# Single-residue edits to a minibinder against a Janthinobacterium barstar domain protein

The target was a barstar (barnase inhibitor) domain-containing protein from Janthinobacterium, possibly represented here by a single domain.

Target sequence: MLAWQACNIRAVPSPGGRHDRRVDMLGSPGFFAVDELTAAKIMLDAQSDGKRVFCFPGHISSKAQFFDGVRATFPLDPPLHGYHSWDALADSLWSGLEGLQEEDIVIVWRGSRHMQMQAEEDFAIALDILHDLPGALADVALTVNQPKKLLVLQVV

Starting 68-residue minibinder: SEEEREKEIEEALKRIKKKFPDVSDEEIKEAYEKMREEKDIKKLIKKFGYTFMKLVLEEVEKEKAASQ

The target site spanned helices and adjoining loops. It combined nonpolar residues (A90, W94, A136, A141, L142 and V144) with the acidic D87, D91, D132 and D139. The starting binder met it with I41, K42, I45 and K46 from helix 3, and Y50, T51, K54, L57 and E61 from helix 4.

All structures and binding outcomes described here were predicted by computation, and none was measured. Each variant carried one edit to the working design, meaning the best design up to that point, and was compared with it.

Variant 1. G49V replaced the glycine in the loop between binder helices 3 and 4, which only grazed target D91. Predicted affinity was far lower. No reliable bound arrangement emerged, possibly because the turn had no room for a branched side chain.

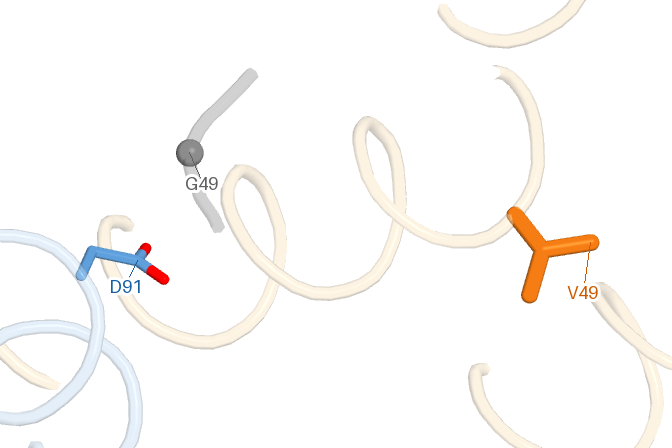
G49V laid onto the earlier design's pose near target D91, with the old side chain gray, the new one orange and target residues blue. Throughout, dashed lines are the polar contacts of just the one model drawn; only those that persist from model to model count as bonds in the text.

Variant 2. Y50L changed a tyrosine in binder helix 4 that lay against target A90, W94, A136 and L142 and hydrogen-bonded to D132 and, through its backbone, D91. The variant had much lower predicted affinity and could not be placed with confidence. Leucine, though hydrophobic, probably lacked the ring's reach and flat face.

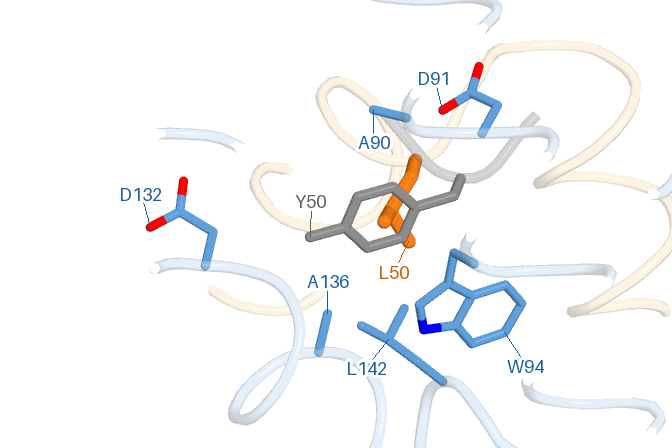
Y50L with target A90, D91, W94, D132, A136 and L142.

Variant 3. G49D put aspartate at the binder's loop glycine, which lightly touched target D91. Predicted affinity fell steeply, and the complex became uncertain. Repulsion from D91 may have contributed, but the similar result with neutral valine suggested a problem of space or backbone shape.

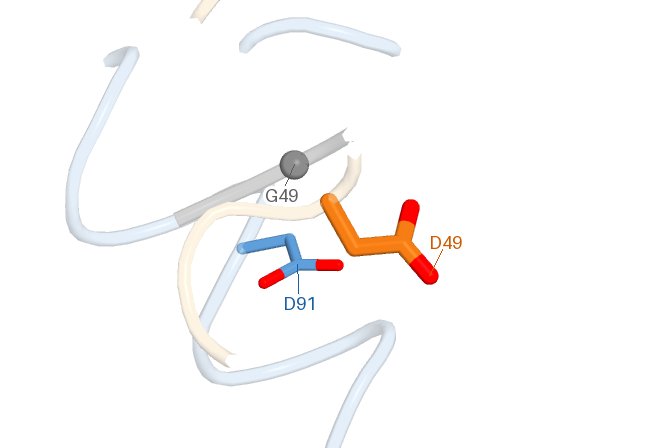
G49D laid onto the earlier design's pose, beside target D91.

Variant 4. T51F replaced a threonine in binder helix 4 that rested on target D87 and D91, hydrogen-bonding to D91 through both side chain and backbone. Predicted affinity was lower. Phenylalanine contacted D87 and A90 and kept only the backbone bond, while binder K54 lost its salt bridge to target D132. The ring may have been too bulky to sit closely against D91.

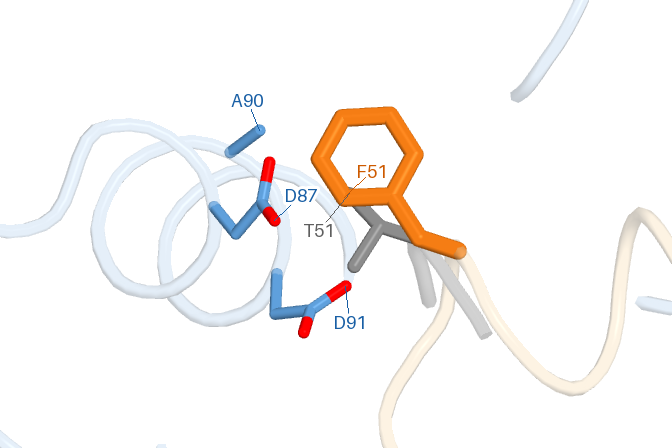
T51F with target D87, A90 and D91.

Variant 5. G49A added a methyl group to the binder's loop glycine, at the edge of target D91. The result was far lower predicted affinity, with no dependable placement. Since even alanine was not tolerated, the turn probably required a very close approach or backbone angles that favor glycine.

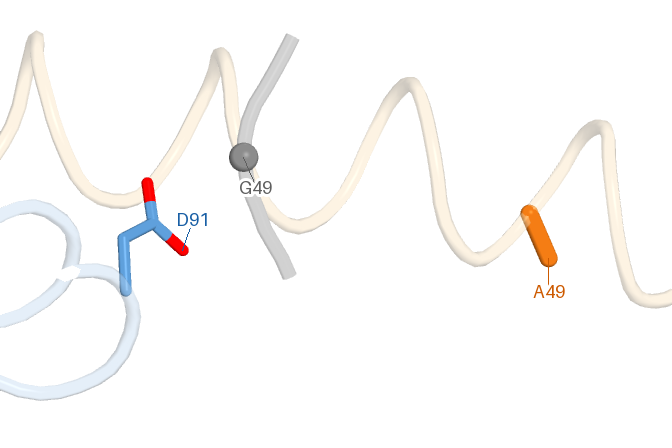
G49A laid onto the earlier design's pose, next to target D91.

Variant 6. I45S placed a small polar residue in binder helix 3, where isoleucine had leaned on target W94 and L142. Predicted affinity dropped sharply. The binding geometry was unresolved, plausibly because serine could not cover these hydrophobic side chains.

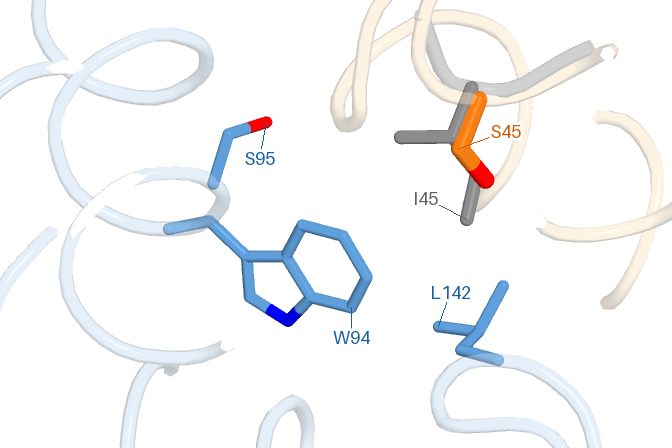
I45S with target W94, S95 and L142.

Variant 7. I45V shortened the same binder isoleucine, in contact with target W94 and L142, by one carbon. Predicted affinity was about unchanged, and the working design kept isoleucine. Valine held W94 but not L142, and the salt bridge from binder K54 to target D132 disappeared. Compact nonpolar contact with W94 appeared to be the position's main contribution.

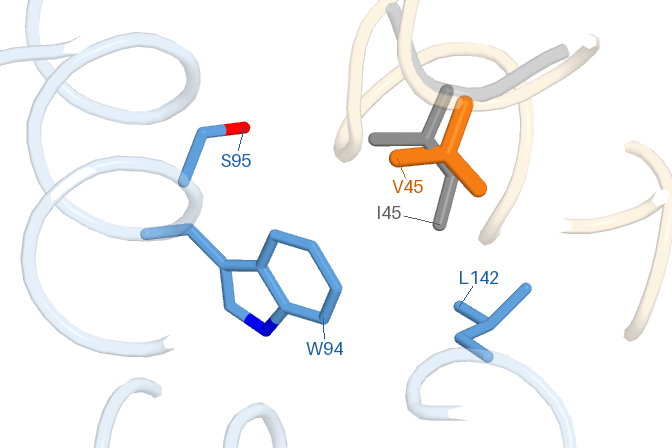
I45V with target W94, S95 and L142.

Variant 8. Y50W enlarged the binder ring that sat among target A90, W94, A136 and L142 and bonded to D132. This gave much lower predicted affinity and no trustworthy complex. Aromatic character alone seemed insufficient, and the wider indole may not have fitted the space.

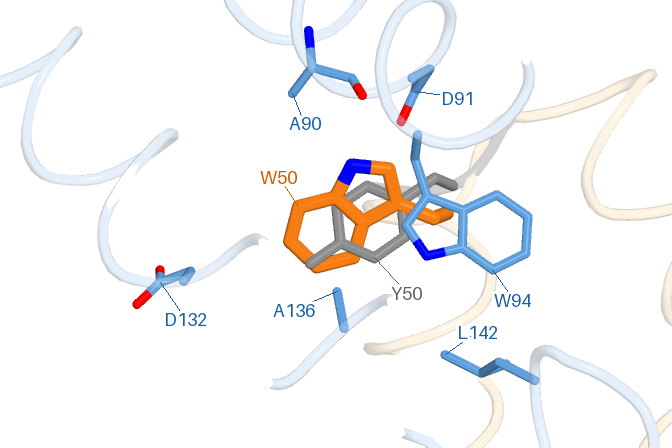
Y50W with target A90, D91, W94, D132, A136 and L142.

Variant 9. M53W replaced a methionine in binder helix 4 that brushed target L142. Predicted affinity was far lower, and the binder had no well-defined position. A large, rigid ring may have crowded neighboring interface residues where flexible methionine could adapt.

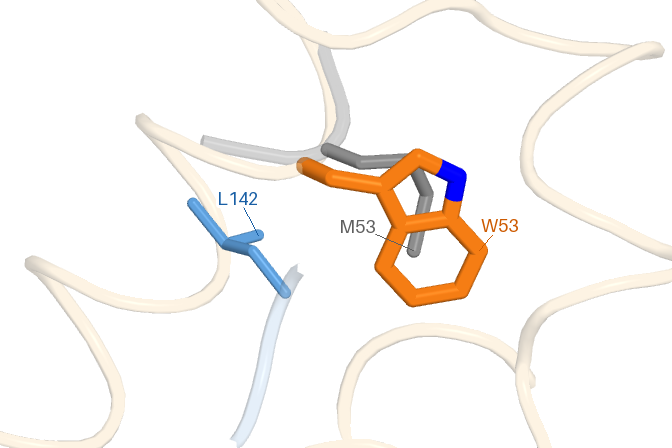
M53W beside target L142.

Variant 10. F48I changed a phenylalanine at the end of binder helix 3 that made marginal contact with target D91. Predicted affinity stayed roughly level, and the edit was not carried forward. Isoleucine made no persistent target contact, suggesting that the ring had added little to the interface.

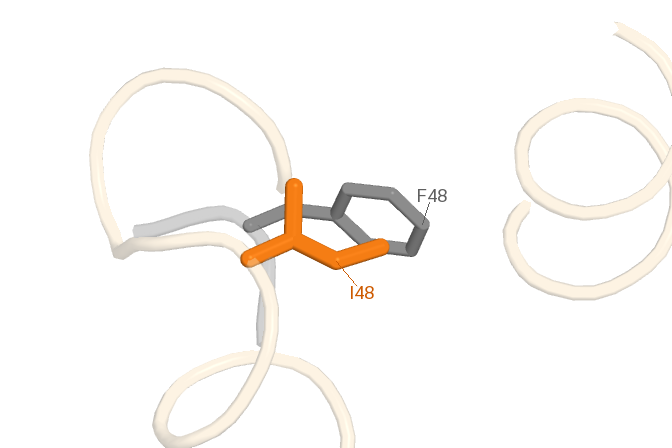
F48I, with no target residue close enough to be drawn.

Variant 11. Y50R introduced a positive charge at the binder tyrosine that touched target A90, W94, A136 and L142 and bonded to D91 and D132. A large fall in predicted affinity followed, without a credible bound structure. Despite the nearby acids, arginine was probably a poor match for the nonpolar surface beneath the ring.

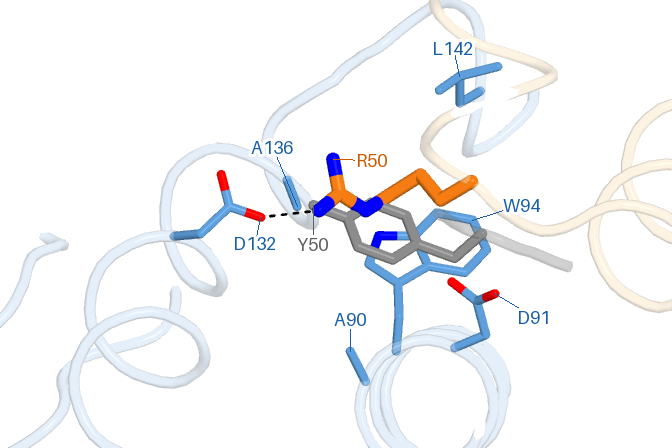
Y50R with target A90, D91, W94, D132, A136 and L142.

Variant 12. T51V exchanged a hydroxyl for a methyl on the binder threonine that contacted target D87 and hydrogen-bonded to D91. Predicted affinity was higher, and this variant became the working design. Valine kept the packing against both aspartates and the backbone bond to D91, giving up the side-chain bond. The small branched shape apparently mattered more than the hydroxyl, which may have been costly to withdraw from water.

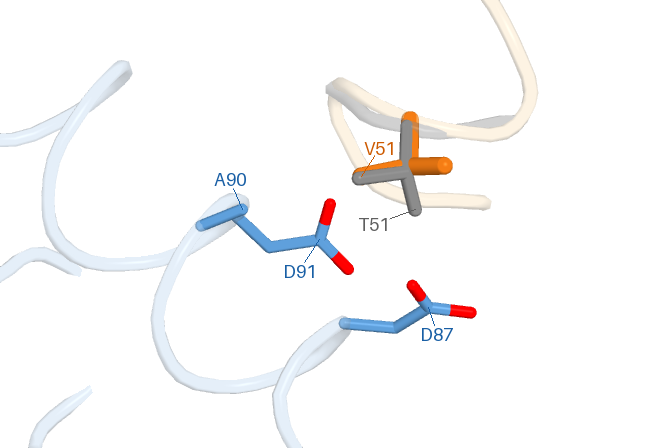
T51V with target D87, A90 and D91.

Variant 13. I45W put tryptophan in place of the binder isoleucine lying against target W94 and L142. Predicted affinity was much lower, and no convincing arrangement was found. Together with the serine and valine results, this suggested a hydrophobic space of limited size.

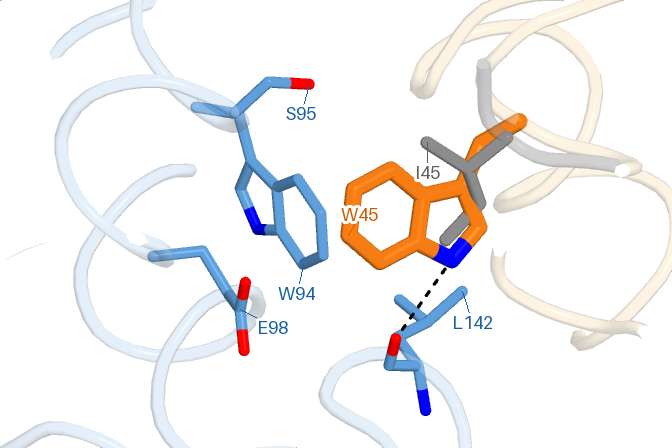
I45W with target W94, S95, E98 and L142.

Variant 14. Y50S removed the ring from the binder tyrosine, which in the working design now contacted target W94, A136 and L142 and kept its backbone bond to D91. Predicted affinity declined greatly, leaving the binding mode uncertain. Serine retained a hydroxyl but presumably left the nonpolar surface uncovered.

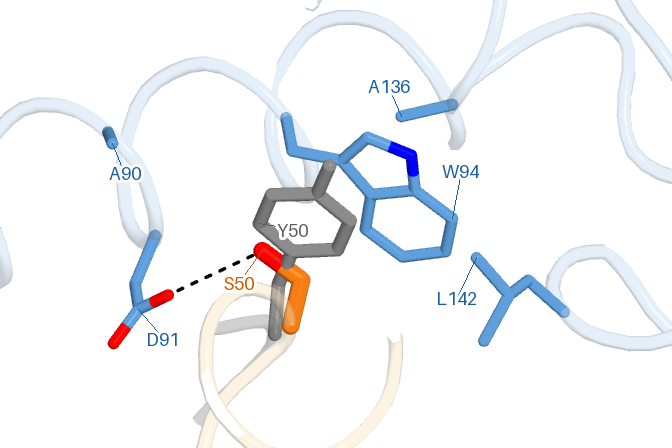
Y50S with target A90, D91, W94, A136 and L142.

Variant 15. M53F substituted phenylalanine for the binder methionine that skimmed target L142. The variant showed far lower predicted affinity. The ring touched L142 just as lightly, while binder I41 lost its contact with that residue. As with tryptophan, aromatic bulk here may have disturbed the surrounding packing.

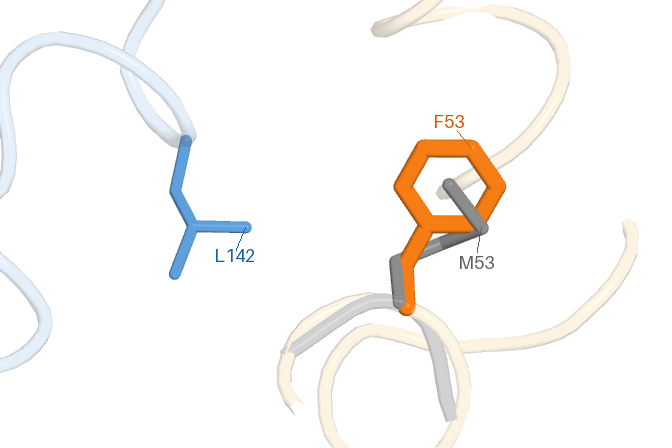
M53F beside target L142.

Variant 16. V51A trimmed the binder valine that rested against target D87 and D91. Predicted affinity was lower. Alanine kept only the backbone bond to D91. Salt bridges formed from binder K46 to target D77 and from binder K54 to target D139, but apparently did not make up for the lost packing.

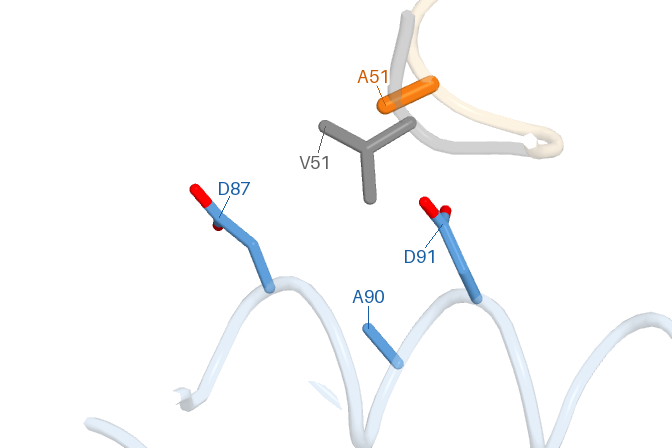
V51A with target D87, A90 and D91.

Variant 17. I41P replaced an isoleucine in binder helix 3 that covered target L142 and V144. Predicted affinity fell by a wide margin. Proline reached only V144, and binder Y50 also lost contact with L142. Reduced coverage of L142, perhaps with distortion of the helix, was a likely cause.

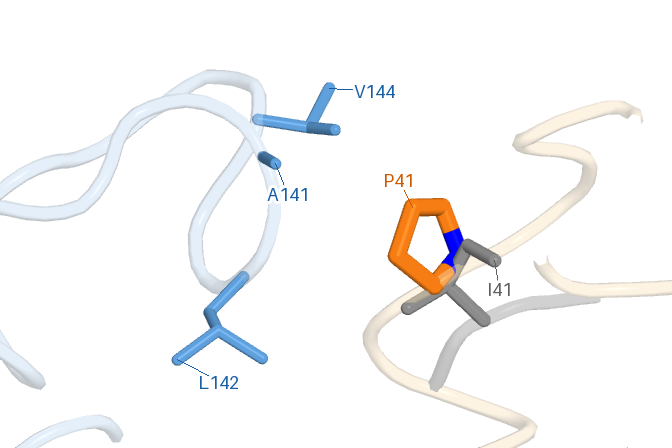
I41P with target A141, L142 and V144.

Variant 18. K19R changed a lysine in binder helix 1 that had no lasting contact with the target. Predicted affinity was higher, and the edit joined T51V in the working design. Arginine formed a salt bridge with target D87. As the charge was unchanged, its longer reach and broad guanidinium group probably enabled the pairing.

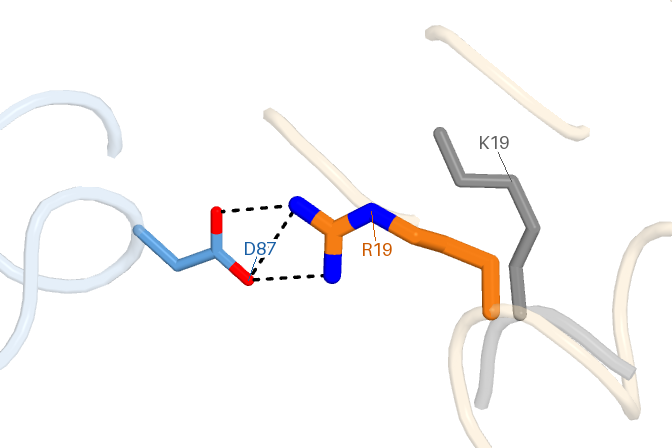
K19R beside target D87.

Variant 19. Y50N put a short amide at the binder tyrosine, which by then lay against target A90, D91, W94, A136 and L142, with a backbone bond to D91. Predicted affinity was far lower, and the complex could not be modelled reliably. Asparagine was probably too small and polar to stand in for the ring.

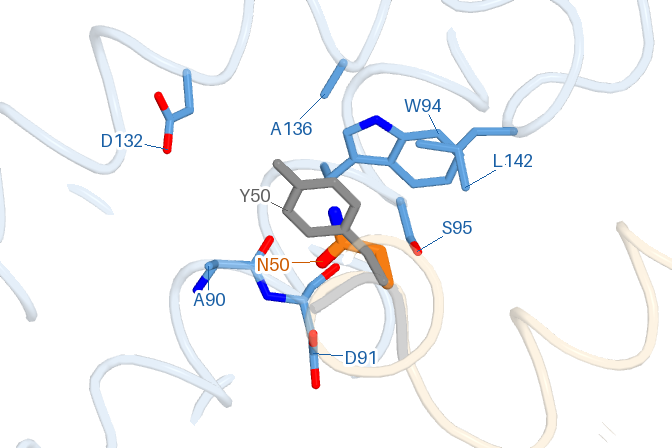
Y50N laid onto the earlier design's pose, with target A90, D91, W94, S95, D132, A136 and L142.

The best design overall carried T51V and K19R. Its predicted affinity was far higher than that of the starting design, and its interface was modelled with confidence.

Final sequence: SEEEREKEIEEALKRIKKRFPDVSDEEIKEAYEKMREEKDIKKLIKKFGYVFMKLVLEEVEKEKAASQ

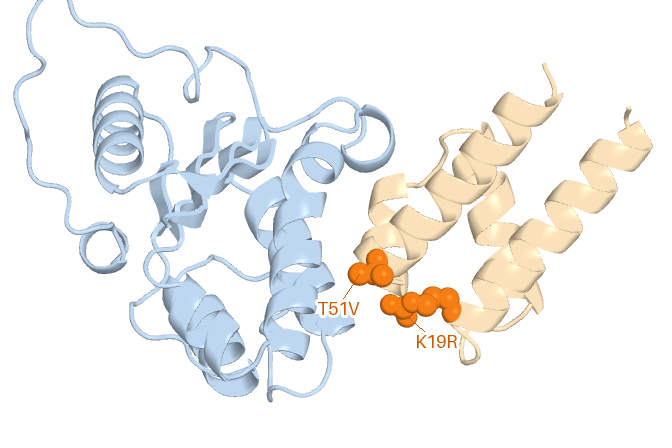
The final complex, with the target pale blue, the binder pale orange and the changed side chains, R19 and V51, as orange spheres.

The predictions favored a binder that covered target W94 and L142 with closely fitted side chains. Binder Y50 was central, and none of leucine, tryptophan, arginine, serine or asparagine could replace it. Around it, the binder needed a compact branched hydrophobe at position 45, either isoleucine or valine, and I41 against target L142 and V144. At binder position 51, valine was preferred to threonine, alanine and phenylalanine, and the backbones of residues 50 and 51 both hydrogen-bonded to target D91.

Beyond this core, the predictions favored arginine over lysine at binder position 19, paired with target D87. Binder K42 contacted target V144 and Q146, binder K54 met target D132 and L142, and binder L57 lay on target A141 and L142. Those positions were never edited, so their preferences remained untested, as did the effect of binder E61 sitting near the like-charged target D139.

The binder changes to avoid, according to the predictions, were adding a side chain at G49, replacing Y50, placing an aromatic ring at 51 or 53, shrinking 51 to alanine, using a small polar or very large residue at 45, and introducing proline at 41. G49 and M53 hardly touched the target, yet every edit tried at either sharply lowered predicted affinity, so light contact did not mean that a position was free to change.